# Fitting a nanobody to a putative ATPase

A site made of strands, loops and a neighboring helix poses a mixed chemical problem. Its backbone groups and charged side chains need partners to replace the water they lose on binding, while its aromatic and aliphatic side chains need a surface of matching shape. Here the site belongs to a putative ATPase from the spotted fever group, possibly a single domain of it, and the binder is a nanobody (VHH).

Target sequence: MVIFGLYYLRDKQKREVDLVITKDNQPWILVEAKVSDSTVSSSLKYFHELLKPEFSFQVIQNKQAISGSCFDKPGLWIVPAITFLSQLV

Starting nanobody: QVQLQESGGGLVQPGGSLRLSCAASGSTSSIKNMGWYRQDPGKGRELVALIYPGDAELYAGSVKGRFTISRDNAKNTVYLEMSSLKPEDTAVYYCNAKVSIGFGGEEAFWGQGTQVTVSS

The predicted pose of the binder on its target:
Amino acid sequence: MVIFGLYYLRDKQKREVDLVITKDNQPWILVEAKVSDSTVSSSLKYFHELLKPEFSFQVIQNKQAISGSCFDKPGLWIVPAITFLSQLV
Amino acid sequence: QVQLQESGGGLVQPGGSLRLSCAASGSTSSIKNMGWYRQDPGKGRELVALIYPGDAELYAGSVKGRFTISRDNAKNTVYLEMSSLKPEDTAVYYCNAKVSIGFGGEEAFWGQGTQVTVSS
């Protein structure tokens, strides 16, 4: 049985990401949301390298939907909110 | 090899506080991260908190604002400060260390567990 969990991060240097999703108690997906700036936050980059999750998503609210899966390849990706949320079934 | 010794568990009333300690000994220079898991009978272990190099702290949503993980590198000891305890926090708490074993691999080491019981 695969178990998923919702987790949060704290850091003494006040770095943050919005959400950590675990799979079988391992960091699996990191999520950081922005309204319109289509660059990856420095915090998301930092935690991606530290936690080594399968995916990290910089989610952009004001970005046009794209075709294709956000989950095709492991890595750190910039994705539109509408595309990302449509694929969370 | 790494040995982990937990302490600090016990019986406490709802709303109470406990501090768990986990002292690591042995080949501690290869430890990647340490943390706390808990387990109810008949269930799998749930990750409660992890502490990483650079002191980033990861917490389960169910303990947000109530538990704090910390580390004393000089003593190779990790702590879990638990406050505002609820009956749902009743479990055996296990210390865990993830250790680098070379070539990108890792190995997990576990303590024997310490019982926390929250009961009125």

All structures and shifts in binding described here are computational predictions rather than experimental observations. Residues are numbered sequentially along each chain, not by an antibody scheme.

At the start, Glu57 and Tyr59 in the binder's CDR2 pair their backbones with target Arg10 and Tyr8, while the binder's framework meets target Leu6, Tyr7, Tyr8 and Asn25. Each trial modifies the working design, the best so far, and is compared with it.

## CDR2 and the target helix

Trial 1. What does Y52F, the removal of a ring hydroxyl, do?

Result: The change is computed to be favorable and enters the working design. Binder Tyr52 lies against target Leu50 and Leu51, whereas Phe52 meets Pro27 and Leu51. These nonpolar neighbors probably suit a ring with no hydroxyl to satisfy. The gain comes despite lost backbone hydrogen bonds from binder Arg45 and Leu47 to target Asn25, and from binder Gly61 to target Leu6.

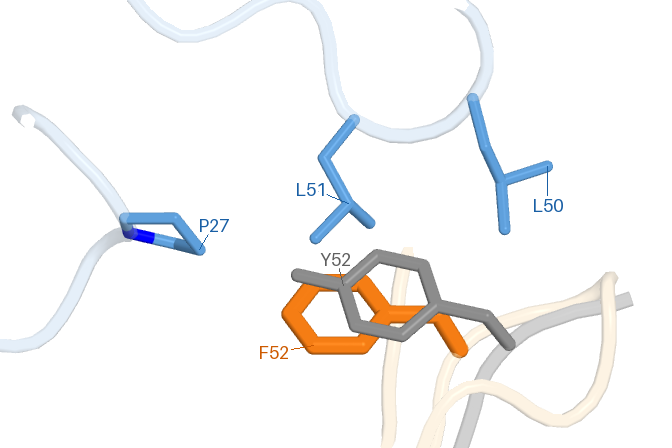
Y52F is shown with the old side chain in gray, the new one in orange and target Pro27, Leu50 and Leu51 in blue. In every panel, a dashed line is a polar contact in that particular model; only those that persist from model to model count as bonds in the text.

Trial 2. Does the methyl group added by G54A matter?

Result: The calculation is indifferent, so Gly54 stays. Glycine only grazes target Tyr46, while alanine rests on target Leu50, and binder Asp55 gains contact with target Lys12. These additions bring no clear predicted benefit.

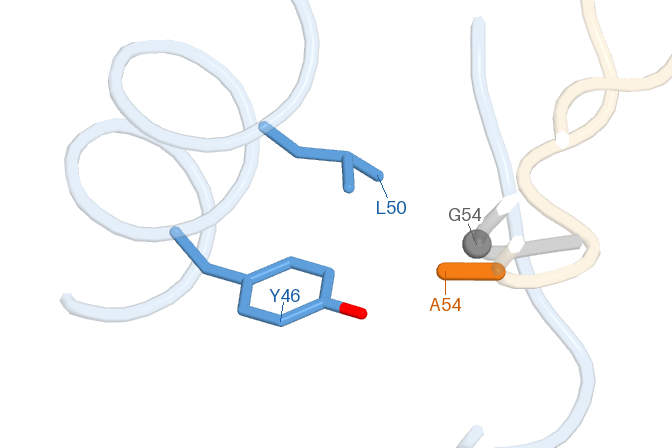
G54A is shown with target Tyr46 and Leu50.

## The margins of the site

Trial 3. How does S100D, a new negative charge in CDR3, fare?

Result: It is computed to be neutral and is not kept. Neither serine nor aspartate makes lasting contact with the target, so the charge presumably has nothing to act on.

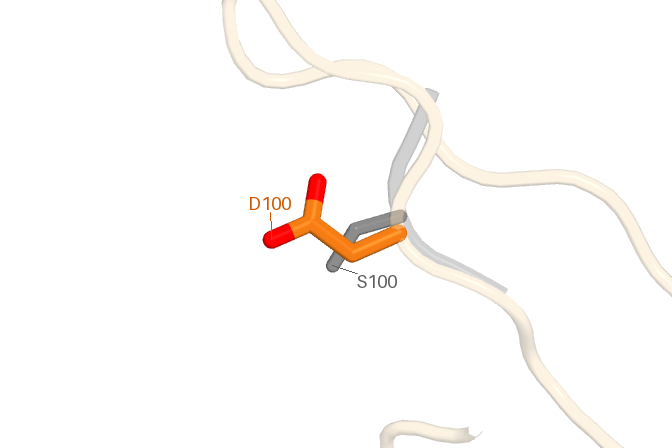
S100D is shown with no target residue near enough to draw.

Trial 4. What happens when L50H makes a binder CDR2 position more polar?

Result: Predicted binding hardly moves, and the binder keeps its leucine. That residue only brushes target Asn25, and histidine finds no steady partner, so little seems to be at stake.

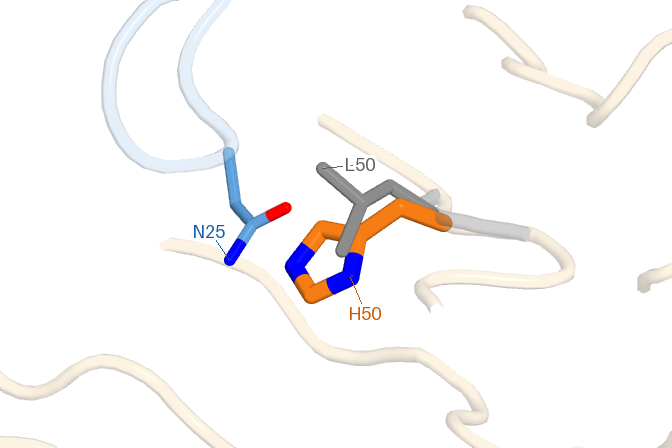
The binder's L50H is shown with target Asn25.

## The paired strand

Trial 5. What follows when Y59S replaces a ring with a small polar group?

Result: The calculation strongly disfavors it, and Tyr59 stays. Serine preserves the backbone hydrogen bond to target Tyr8 but gives up the ring's packing against target Tyr8 and Arg10. A new contact between binder Asp55 and target Lys12 does not compensate. Backbone pairing thus appears to need side-chain packing alongside it.

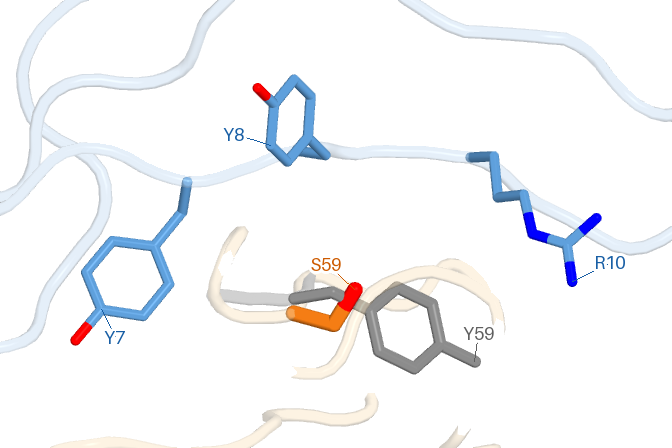
Y59S is shown with target Tyr7, Tyr8 and Arg10.

## CDR3 and CDR1

Trial 6. Does K98R, one positive side chain for another, make a difference?

Result: Arginine is favored by the calculation and is carried forward. Binder Lys98 scarcely reaches target Gln26, but Arg98 settles against it. Since the charge is unchanged, the longer reach and flat guanidinium group are the likely advantages.

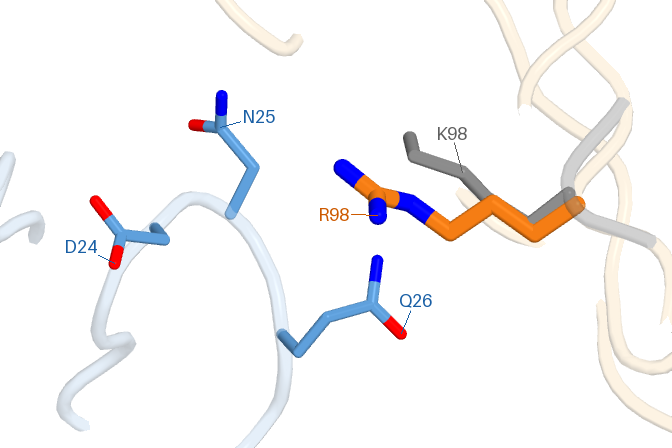
K98R is shown with target Asp24, Asn25 and Gln26.

Trial 7. What is the effect of S30G in CDR1?

Result: The computed effect is negligible, and Ser30 remains. Neither residue engages the target in a sustained way, which probably explains the tolerance.

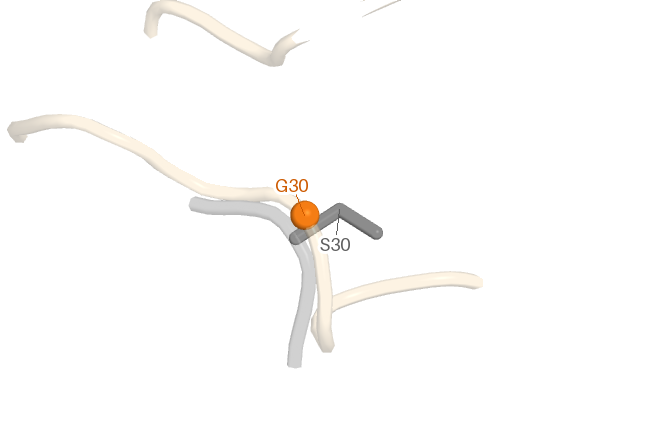
S30G is shown without target residues, as none lies close enough.

## The CDR2 strand and turn

Trial 8. How does the pair L58V/R98Q compare with the working design?

Result: Together they are computed to be strongly unfavorable, and both are dropped. Binder Leu58 had nestled among target Tyr7, Leu9 and Val20, with Arg98 against target Gln26. The variant has no reliable bound arrangement. Shorter reach at 58 or lost charge at 98 could be responsible, and this trial cannot separate them.

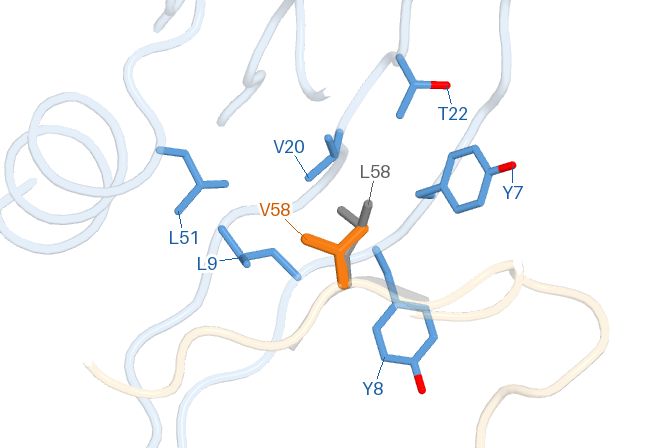
L58V, one change of the pair, is shown with target Tyr7, Tyr8, Leu9, Val20, Thr22 and Leu51.

Trial 9. What if L58W puts a larger hydrophobic group there?

Result: Tryptophan is heavily disfavored by the calculation, so Leu58 stays. The complex can no longer be modelled with confidence. A plausible reading is that the indole ring is too bulky for the space leucine fills between target Tyr7, Leu9 and Val20.

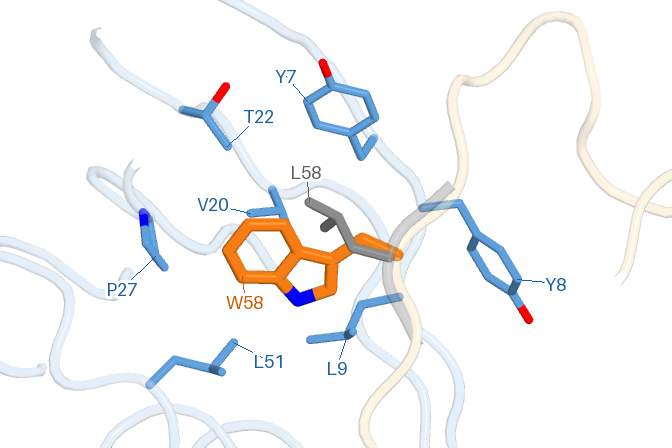
L58W is shown with target Tyr7, Tyr8, Leu9, Val20, Thr22, Pro27 and Leu51.

Trial 10. What does P53V/D55Y do in the CDR2 turn?

Result: The pair is computed to be highly unfavorable and is discarded. Binder Pro53 had only skimmed target Leu50, and Asp55 had lightly touched target Arg10, Asp11 and Lys12. Such faint contacts do not explain the loss, and the variant gives no dependable structure to inspect. Either change might distort the turn.

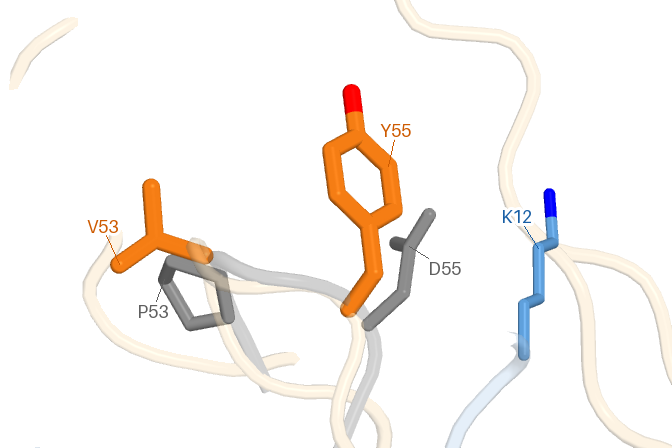
P53V/D55Y is shown with target Lys12.

Trial 11. How does G54M/A108D, spanning CDR2 and CDR3, fare?

Result: The calculation favors the pair, and both join the working design. Where binder Gly54 grazed target Tyr46, Met54 lays a flexible nonpolar chain on target Leu50. Binder position 108 has no persistent target contact before or after. Methionine packing is a tempting explanation, but alanine reached the same leucine without benefit, and neither change is tested alone.

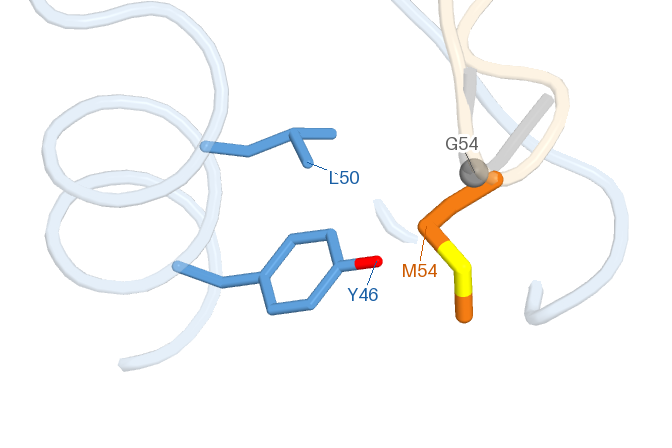
G54M, one change of the pair, is shown with target Tyr46 and Leu50.

## CDR2 between helix and strand

Trial 12. What comes of F52H, which exchanges one ring for another?

Result: Histidine is computed to be strongly unfavorable, and Phe52 is retained. Phenylalanine had covered target Pro27 and Leu51, whereas the variant cannot be placed confidently on the target. The polar imidazole probably suits this nonpolar patch poorly, in line with the earlier gain from removing a hydroxyl.

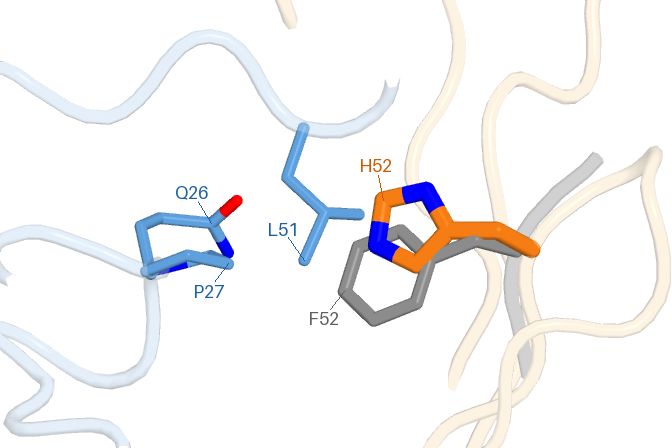
F52H is shown with target Gln26, Pro27 and Leu51.

Trial 13. Does it matter that E57D shortens an acidic side chain by one carbon?

Result: The change is sharply disfavored by the calculation, so Glu57 stays. Glutamate lies along target Arg10, forms a salt bridge with it and bonds to its backbone. Aspartate keeps only the backbone hydrogen bond, suggesting that the charge helps only if it can reach its partner.

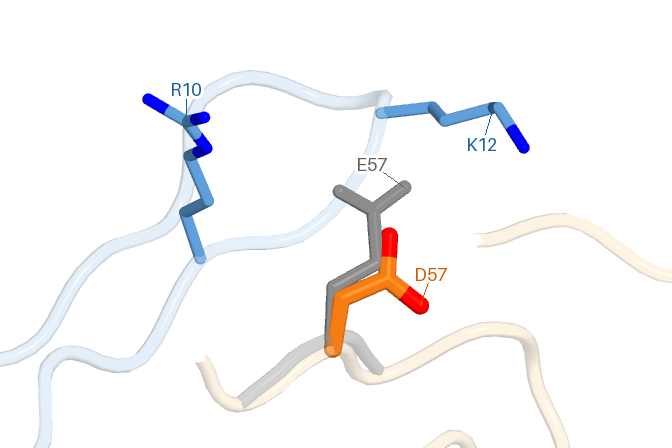
E57D is shown with target Arg10 and Lys12.

Trial 14. What happens when F52L trades an aromatic group for an aliphatic one?

Result: The two are computed to be about equal, and Phe52 remains. Leucine keeps the contacts with target Pro27 and Leu51, so nonpolar character appears to matter more than aromaticity. Elsewhere, binder Pro53 meets target Leu50 and binder Arg98 hydrogen-bonds to the backbone of target Asp24, while binder Ala56 leaves target Phe47.

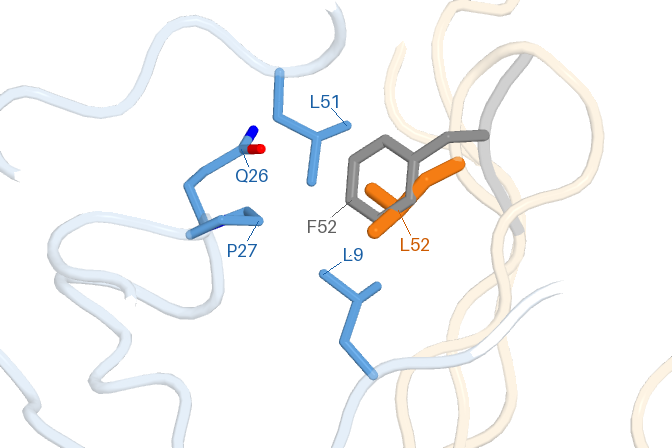
F52L is shown with target Leu9, Gln26, Pro27 and Leu51.

## Around binder position 58

Trial 15. How does L58W behave now that the working design carries G54M/A108D?

Result: Again the calculation strongly disfavors it, and it is rejected. No trustworthy complex emerges to replace leucine's fit against target Tyr7, Leu9 and Val20. The intervening changes apparently make no room for tryptophan.

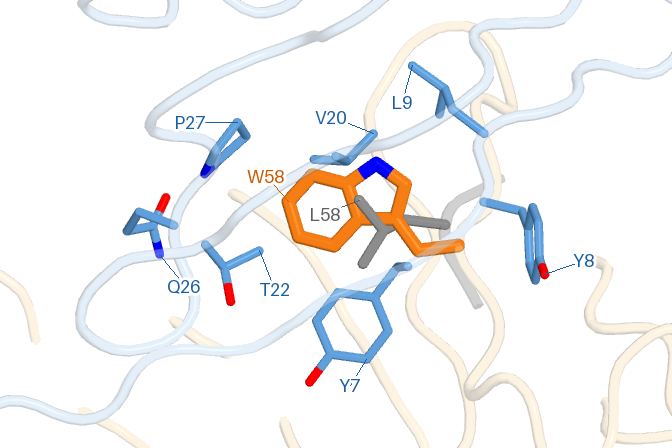
L58W is shown with target Tyr7, Tyr8, Leu9, Val20, Thr22, Gln26 and Pro27.

Trial 16. What about L58I, which keeps the size but moves the branch?

Result: Isoleucine is computed to be very unfavorable, so Leu58 stays. Ile58 still touches target Tyr7 and Val20 but loses Leu9, and binder Glu57 stops packing along target Arg10. Branching next to the backbone seems to spoil both the local fit and that of the neighboring residue.

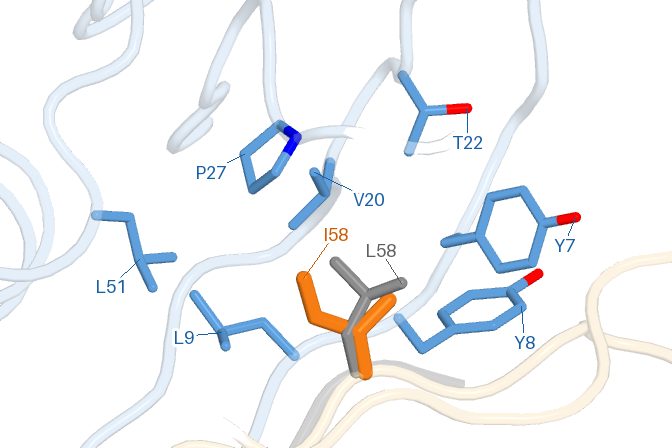
L58I is shown with target Tyr7, Tyr8, Leu9, Val20, Thr22, Pro27 and Leu51.

Trial 17. What is the effect of the adjacent changes L58P/Y59H?

Result: The pair is strongly disfavored by the calculation and is not adopted. Binder Leu58 and Tyr59 had together covered target Tyr7 through Arg10 and Val20, and the variant has no credible binding geometry. Proline may disrupt the strand, and histidine may pack less well than tyrosine, but their shares are unknown.

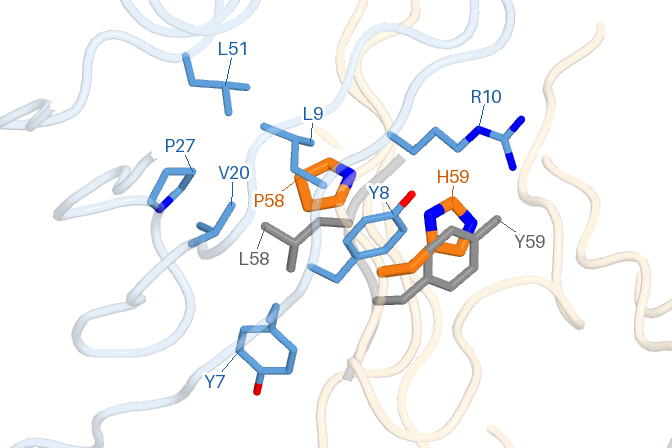
L58P/Y59H is shown with target Tyr7, Tyr8, Leu9, Arg10, Val20, Pro27 and Leu51.

## The whole interface

The best design carries Y52F/G54M/K98R/A108D. The calculation strongly favors it over the start, with moderate confidence in the predicted interface.

Final nanobody: QVQLQESGGGLVQPGGSLRLSCAASGSTSSIKNMGWYRQDPGKGRELVALIFPMDAELYAGSVKGRFTISRDNAKNTVYLEMSSLKPEDTAVYYCNARVSIGFGGEEDFWGQGTQVTVSS

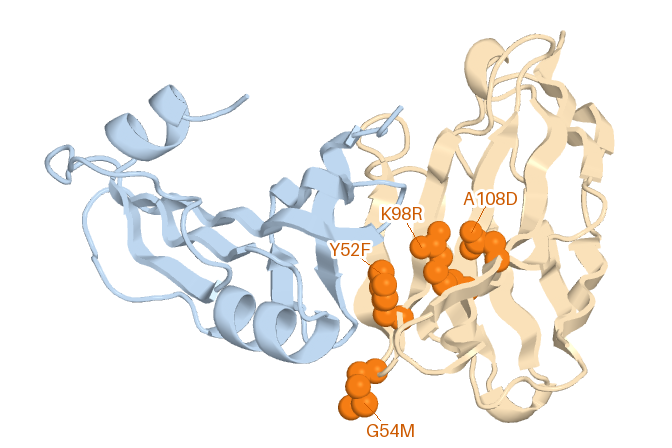
The final complex is shown with the target in pale blue, the binder in pale orange and the side chains that differ from the start as orange spheres.

The predictions favor a binder whose residues 57 to 59 pair with the target strand and supply closely fitted side chains. That means glutamate at 57 to reach target Arg10, leucine at 58 among target Tyr7, Leu9 and Val20, and tyrosine at 59 across target Tyr8 and Arg10.

Around this core, they favor nonpolar phenylalanine or leucine at binder position 52 and arginine at 98 against target Gln26. Binder Met54 and Asp108 are supported only as a pair, while the changes tried at 30, 50 and 100 matter little.

The predictions argue against shortening binder Glu57, enlarging or rebranching Leu58, removing the ring of Tyr59, placing a polar ring at 52, or altering the turn with P53V/D55Y.